# Antibody mutations against a Paenibacillus RNA polymerase sigma subunit

The target, Paenibacillus RNA polymerase subunit sigma, or possibly one domain of it: MENELQVLMNNYNCVENTFIHKLSEESFFDFPSFWDYYNSVRVVIKETIDKPLDREISRAISFTHAKILEHIIWEYSDNNLGQIKNFPFDKLHLIIERLSFLVDGYFQGYLIDESNFDEELQNPLFNENV

The starting Fv, numbered sequentially along each chain: VH: EVQLQQPGPVLVKPGASVRMSCKASGYIFTRKNLNWVKQSHGKSLEWIGIIDPSFGYTKYNQKFKGKATLTVDTSSSTAYMELNSLTSEDSAVYYCTRNLGFIFDAVILHYWGQGTSVTVSS VL: DVVLTQTPLSLPVNIGDQASISCKSTKSLLRPYGQIFLDWYLQKPGQSPQLLIYLVSVRLSGVPDRFSGSGSGTDFTLKISRVEAEDLGVYYCFQGRMPPTFGSGTKLEIK

The two are predicted to dock like this:
């Protein structure tokens, strides 16, 4: 969990090479770092499912989620100076769905089985599993 | 690419006010917070305050409450700082600087303007 | 407020020397998940400060790998493995939690 918690906190702090940093500073939707973030939060949820909610982890998850959504909303804004390259318009609803279940899962103490999500957006960590 | 443009040196009289600008370019102005920093001649740096351009929300170093006022004009991507009731203690270089991340209560000062030198002389 | 004290105040060096700058805080900056908002800035003569290292040890892109940051709690260190002429100037540590505070500064200069 320590590595995965560090990935979450690095996204929260907008550290270089994170998904949120690439999204915000490089105007680029980077799928590898998106999945690194997503899968790291899944591990944090799994490792904390039977524990009381921690205020700092709760803030990091909620704040980073809100910032991801804000950048998505800005792509539909009339003021479009920050057009995001590689933006997944055709799969956006699937990304939002996953992120919504991720956040709710943290607070409610569950993880959705990745096989239950739409096959058009497959988690590469689970795509190559038997 | 990200640039914060500040005006050149200004000379002002004691008791007056001064308003200096910080024009941002190379990013979406409302997405990142801006800070102001004072550097007195031969002295260390002092953080003045932070402004969230989206909502105009500010937080000030207690030392500068009542002295400094931070505002923004989002239509021109410009932040402003006004200093009032100037004394020789206010003679300094003033920087605007943009956060790396989005956190309002913990900052990392990523991009800096070139600074505006303010000289208060009687 | 957190006070950051740097030592030395002046650090004369020859080109190629290793340099080490200490920053001590009056309060522990340690957080439960290792999120320490302690950064290092360089101000070259006649220039604005520039970010070198943030979160104790994360080097900003474009900063040479001869710069490294370390520390925890109250004690932090910036190291330059081989000083170059472009490294001369004043170094500041900075803690970024409200209210943010700068260190006293260390002038790196040629002997």
């Amino acid at each position: 969990m320590e590595n995965e918690l560090q990935v979450l906190m690095n996204n929260y702090n907008c550290v270089e090479n994170t998904f949120i940093h690439k999204l915000s500073e490089e105007s680029f939707f980077d799928f590898p770092s998106f999945w690194d973030y997503y899968n790291s939060v899944r591990v944090v949820i799994k490792e904390t499912i039977d524990k009381p909610l921690d205020r700092e982890i709760s803030r990091a998850i909620s704040f980073t989620h809100a910032k991801i959504l804000e950048h998505i909303i800005w792509e539909y804004s009339d003021n479009n100076l920050g057009q995001i390259k590689n933006f997944p318009f055709d799969k956006l609803h699937l990304i939002i769905e996953r992120l919504s279940f991720l956040v709710d899962g943290y607070f409610q103490g569950y993880l959705i089985d990745e096989s239950n999500f739409d096959e058009e957006l497959q988690n590469p960590l689970f795509n190559e599993n038997v | 690419e990200v640039q914060l443009q500040q005006p050149g040196p200004v000379l002002v009289k004691p008791g007056a006010s001064v308003r200096m600008s910080c024009k941002a370019s190379g990013y979406i102005f409302t997405r990142k917070n801006l800070n102001w920093v004072k550097q007195s001649h031969g002295k260390s740096l002092e953080w003045i305050g932070i402004i969230d351009p989206s909502f105009g929300y500010t937080k000030y170093n207690q030392k500068f409450k009542g002295k400094a006022t931070l505002t923004v004009d989002t239509s021109s991507s410009t932040a402003y700082m006004e200093l009032n009731s100037l004394t020789s203690e206010d003679s300094a270089v003033y920087y605007c600087t943009r956060n790396l991340g989005f956190i309002f209560d913990a900052v990392i000062l990523h991009y800096w303007g070139q600074g505006t030198s303010v000289t208060v002389s009687s | 407020d957190v006070v950051l004290t740097q030592t030395p105040l002046s650090l004369p060096v020859n080109i190629g020397d290793q340099a080490s700058i200490s920053c001590k805080s009056t309060k522990s900056l340690l957080r439960p998940y290792g999120q320490i908002f302690l950064d290092w800035y360089l101000q070259k003569p006649g220039q604005s400060p520039q970010l070198l290292i943030y979160l104790v040890s994360v080097r900003l892109s474009g900063v040479p790998d001869r710069f490294s940051g370390s520390g925890s709690g109250t004690d932090f260190t910036l190291k330059i493995s081989r000083v170059e002429a472009e490294d001369l100037g004043v170094y500041y540590c900075f803690q970024g939690r409200m209210p943010p505070t700068f260190g006293s500064g260390t002038k790196l200069e040629i002997k």

All structures and binding effects here are computed rather than measured, and may be mistaken.

## 1. Heavy L100R, heavy I103G and light L60A

If tested, this design should come out far behind the reference, the starting Fv. In CDR-H3, R100 replaces a glancing contact with a salt bridge to target E16 and a hydrogen bond to the target C14 backbone. G103, however, gives up isoleucine's packing on target Y12 and N13, and light Y54 loses its bond to the target E16 backbone. Light position 60 only grazes target E16, before and after.

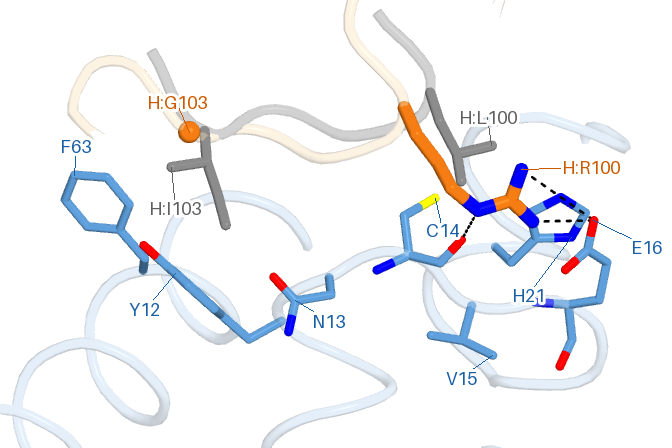
Heavy L100R and I103G near target Y12, N13, C14 and E16, with old side chains gray, new ones orange and target residues blue. These views use one predicted model apiece and draw its polar contacts as dashes; the text counts only contacts that most of the models share.

## 2. Heavy L100R and heavy I103G

This variant should bind less tightly than the reference. R100 again reaches target C14 and E16, adding a hydrogen bond to target H21, while G103 holds nothing steadily. The new polar contacts apparently cannot repay the lost packing and light Y54's lost bond to the target E16 side chain. The milder setback suggests that light L60A carries its own cost in design 1.

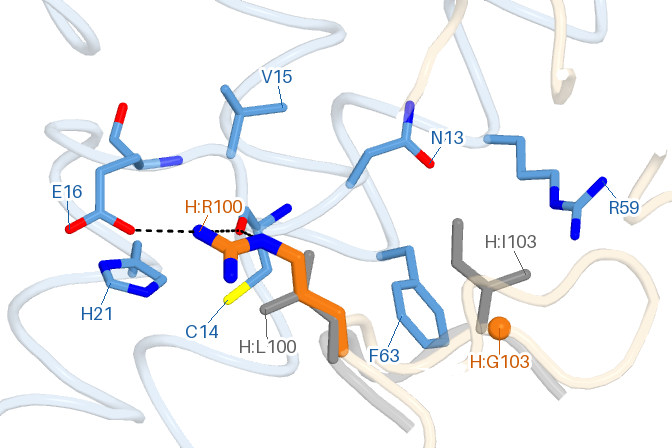
Heavy L100R and I103G near target N13, C14, E16 and H21.

## 3. Heavy R98Y and heavy F102H

With these mutations, the binder is predicted to bind much less tightly. In the reference CDR-H3, R98 pairs with target E25, and F102 rests against target S24, F63, K67 and H71. The variant cannot be placed reliably, so its contacts are unknown. Losing the charge, making the ring more polar, or both could be responsible.

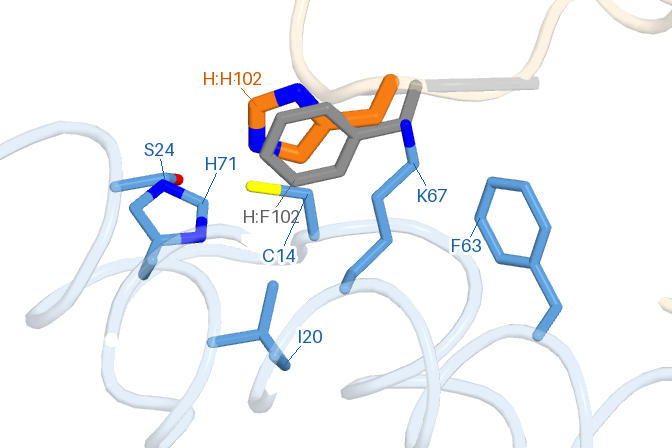
Heavy F102H near target S24, F63, K67 and H71.

## 4. Heavy I28R and heavy R31F

Predicted binding is essentially unaffected by this CDR-H1 pair. Where I28 skims target L81 and G82, R28 lies against target W74 and forms a salt bridge with target E75. F31 keeps arginine's packing on target H71 and W74. The extra contacts bring no evident gain.

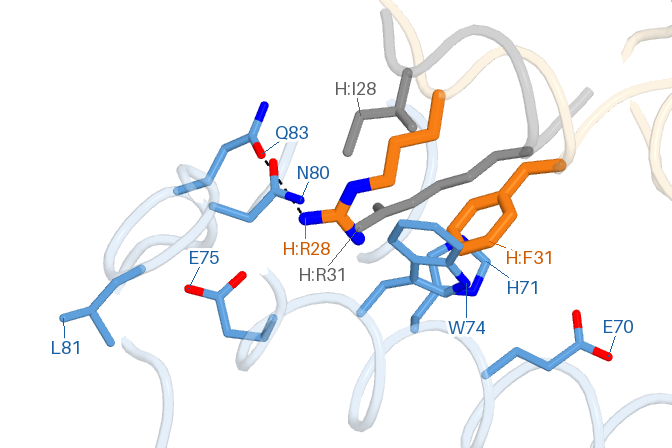
Heavy I28R and R31F near target H71, W74 and E75.

## 5. Heavy H110L and light R59K

In a test, this design should come out ahead of the reference. Heavy position 110, in CDR-H3, has no lasting target contact as either residue, and light position 59, in CDR-L2, only brushes target E16. The contacts do not explain the gain. Both mutations carry forward into the new reference.

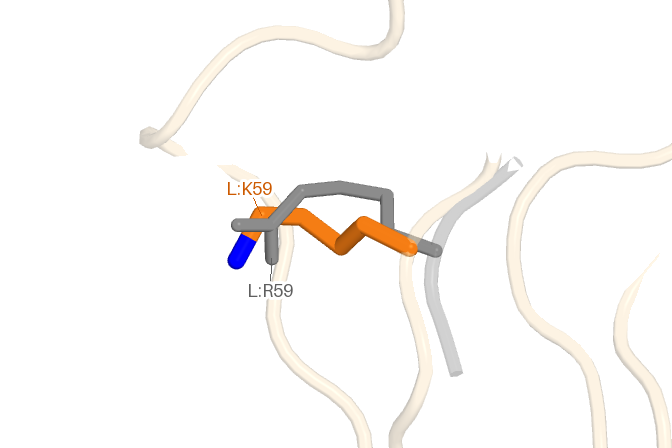
Light R59K, with no target residue close enough to be drawn.

## 6. Heavy R31F and light F37L

This variant should bind about as well as the reference. Heavy R31 now rests only on target W74, whereas F31 also covers target E70 and H71. In CDR-L1, L37 gives up most of phenylalanine's contact with target N13. The changes may cancel, or both may matter little.

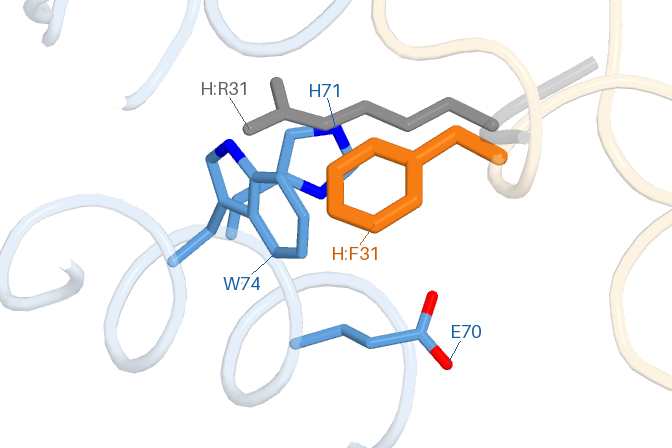
Heavy R31F near target E70, H71 and W74.

## 7. Heavy R31F and heavy I103L

Following these mutations, the binder is expected to bind more tightly. F31 adds target H71 to its W74 contact. L103 keeps target Y12 but trades polar N13 for aromatic F63, plausibly a better partner for leucine. Heavy F102 also picks up target I20. Since R31F appears in two neutral designs, I103L is the likelier contributor, though it is never tried alone. This becomes the reference.

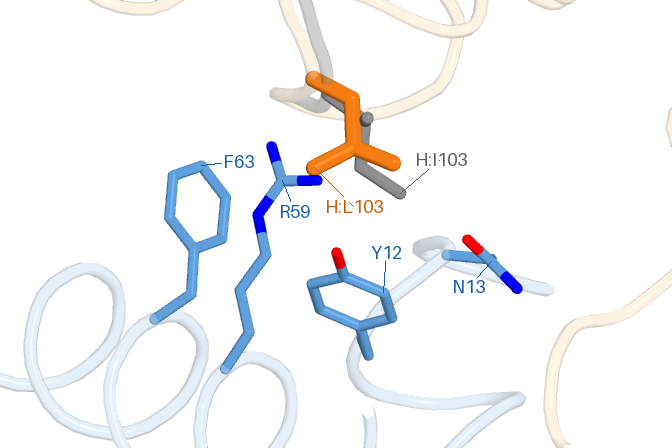
Heavy I103L near target Y12, N13 and F63.

## 8. Heavy L100I and light Y33T

Modelled binding suffers badly with this pair. Heavy I100 shifts its packing from target C14 to H21. In CDR-L1, Y33 spans target L5, D54, E56 and I57, while the short T33 reaches only M9 and E56. Losing the ring's broad coverage is a plausible cause, although the heavy mutation may share the blame.

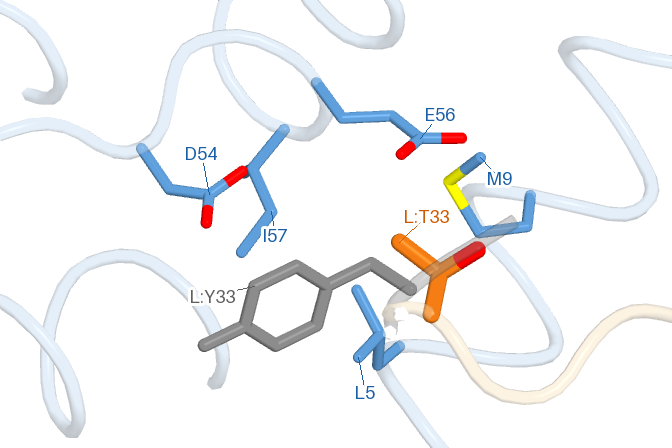
Light Y33T near target L5, M9, D54, E56 and I57.

## 9. Light Y54K and light S61T

If tested, this design should fall far behind the reference. Framework Y54 leans on target V15 and hydrogen-bonds to the backbone and side chain of target E16. K54 keeps V15 but substitutes a salt bridge for those bonds. In CDR-L2, T61 loses the backbone bond that S61 makes to target E16. This target loop seems to need well-placed hydrogen bonds more than an opposite charge.

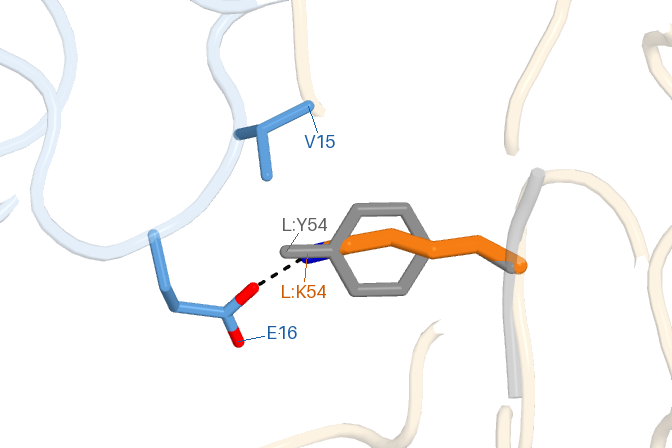
Light Y54K near target V15 and E16.

## 10. Heavy Y111L, light G34K and light Y54F

This variant should bind far less tightly than the reference. Heavy L111 drops a faint contact with target E25, and light K34 gains a salt bridge to target E2. Light F54 still covers target V15 but, lacking the hydroxyl, no longer bonds to E16. That loss echoes design 9, though the three mutations cannot be separated.

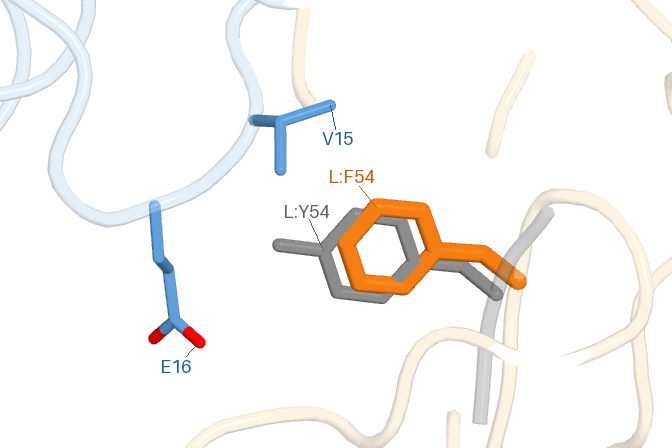
Light Y54F near target V15 and E16.

## 11. Heavy F102W and light Y33K

After these mutations, the binder is predicted to hold the target much more weakly. Heavy W102 keeps target C14, I20, F63 and K67 but loses S24 and H71, suggesting that the larger ring fits differently. Light K33 retains target L5 and I57 and forms a salt bridge with D54, but no longer packs on D54 or E56. Either aromatic replacement could be costly.

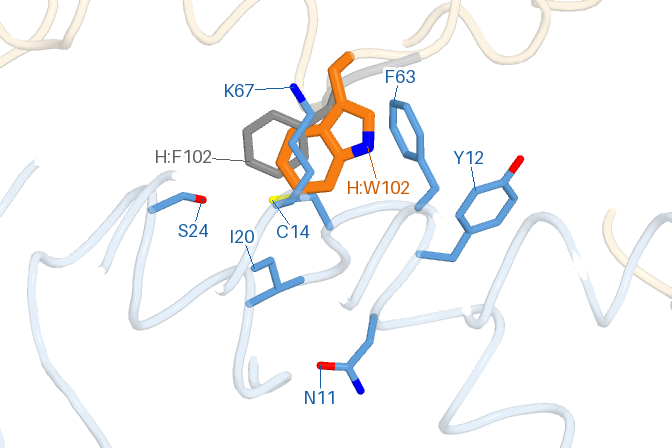
Heavy F102W near target C14, I20, S24, F63 and K67.

## 12. Heavy I28R, heavy F104M and light V58N

Computed binding is about the same with this trio. Heavy R28 rests on target W74, as I28 now does, and makes no salt bridge here. Heavy position 104, in CDR-H3, remains without a steady contact, and light position 58, in CDR-L2, still just grazes target V15.

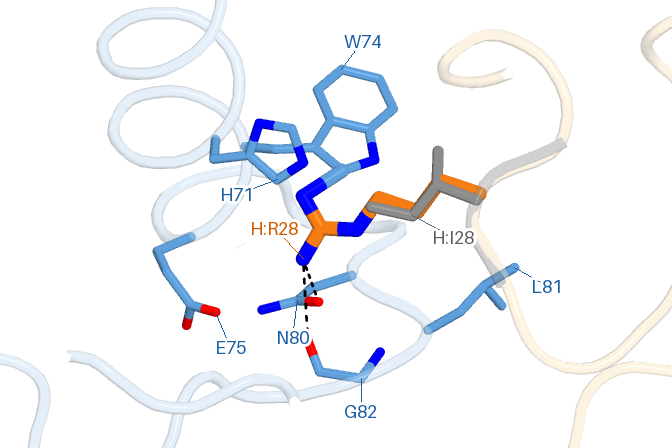
Heavy I28R near target W74, E75 and N80.

## 13. Heavy I28R, light I36T and light V58N

If tested, this design should finish ahead of the reference. Heavy R28 keeps target W74 and adds a salt bridge to E75 and a hydrogen bond to N80. Light T36, in CDR-L1, makes no steady contact, like the isoleucine before it, and light N58 stays marginal. Arginine's reach may help, but design 4 has the same salt bridge without a gain, so the credit stays with the combination. All three enter the reference.

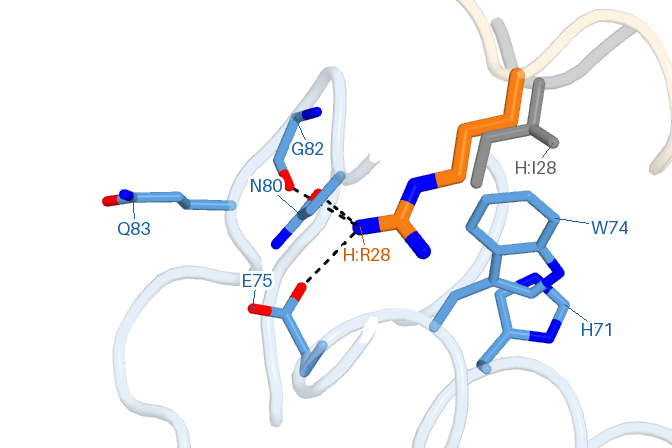
Heavy I28R near target W74, E75 and N80.

## 14. Heavy L103W and light Y54V

This variant should bind much less tightly than the reference. Heavy W103 keeps target Y12 and F63, adds K67 and bonds to the Y12 backbone. Its neighbor, heavy F102, loses target F63, perhaps through crowding. Light V54 gives up tyrosine's hold on target V15 and E16, so the tryptophan cannot be judged alone.

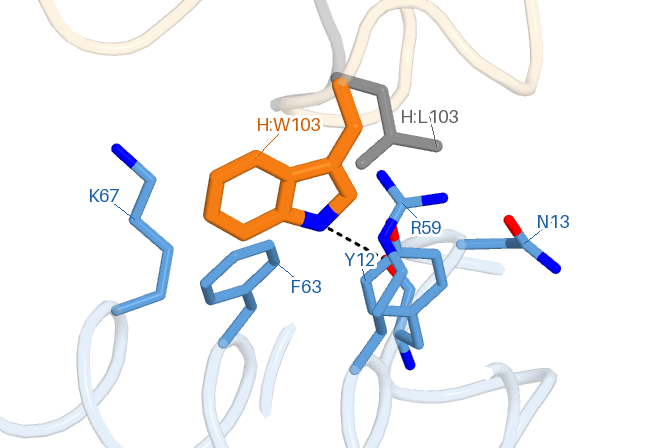
Heavy L103W near target Y12, F63 and K67.

## 15. Heavy R28N and light Y54F

Following this pair, the binder is expected to bind far less tightly. Heavy N28, shorter and uncharged, keeps target W74 but loses E75 and N80. Light F54 again retains target V15 without bonding to E16. Polar contacts disappear at both sites, and either loss could contribute.

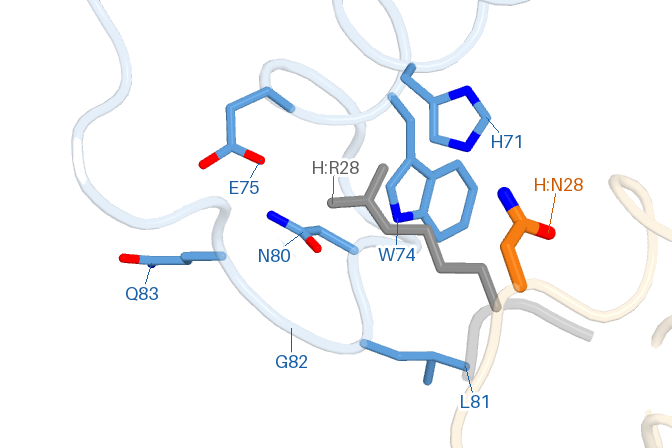
Heavy R28N near target W74, E75 and N80.

## The final design and what the target wants

Design 13 is the best overall, with a confidently modelled interface and predicted binding far better than the start. It carries heavy I28R, R31F, I103L and H110L, and light I36T, V58N and R59K.

Its sequence is: VH: EVQLQQPGPVLVKPGASVRMSCKASGYRFTFKNLNWVKQSHGKSLEWIGIIDPSFGYTKYNQKFKGKATLTVDTSSSTAYMELNSLTSEDSAVYYCTRNLGFLFDAVILLYWGQGTSVTVSS VL: DVVLTQTPLSLPVNIGDQASISCKSTKSLLRPYGQTFLDWYLQKPGQSPQLLIYLVSNKLSGVPDRFSGSGSGTDFTLKISRVEAEDLGVYYCFQGRMPPTFGSGTKLEIK

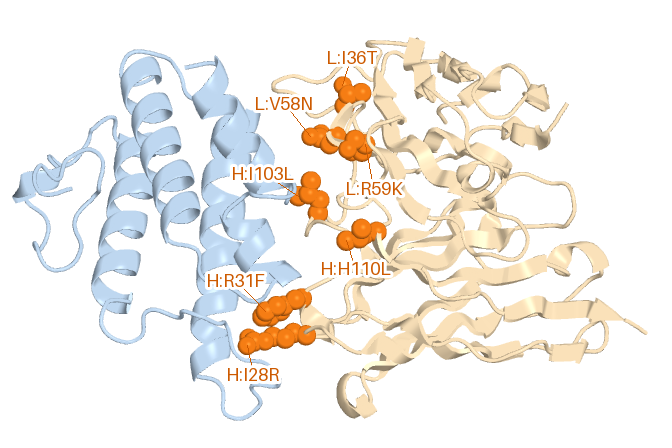
The whole final complex, with the target pale blue, the binder pale orange and side chains that differ from the start as orange spheres.

The predictions favor a hydrophobic CDR-H3 center, with heavy F102 against target C14, I20, S24, F63, K67 and H71, and heavy L103 against target Y12 and F63. At target W74, they favor heavy F31 alongside heavy R28, whose long, positive side chain can also reach target E75 and N80.

They also favor tyrosine at light 33 and 54, where the residue supplies both packing and hydrogen bonding. Y33 covers target L5, M9 and I57 and bonds to D54, while Y54 covers target V15 and joins light S61 in holding E16. Salt bridges persist from heavy K32 and R98 to target E25, heavy D105 to target R59, and light R31 to target E56, though none is probed alone.

The predictions argue against replacing either tyrosine or heavy F102, or reducing heavy 103 to glycine, although each such loss comes with other mutations. In these designs, a new salt bridge never makes up for giving up one of those side chains.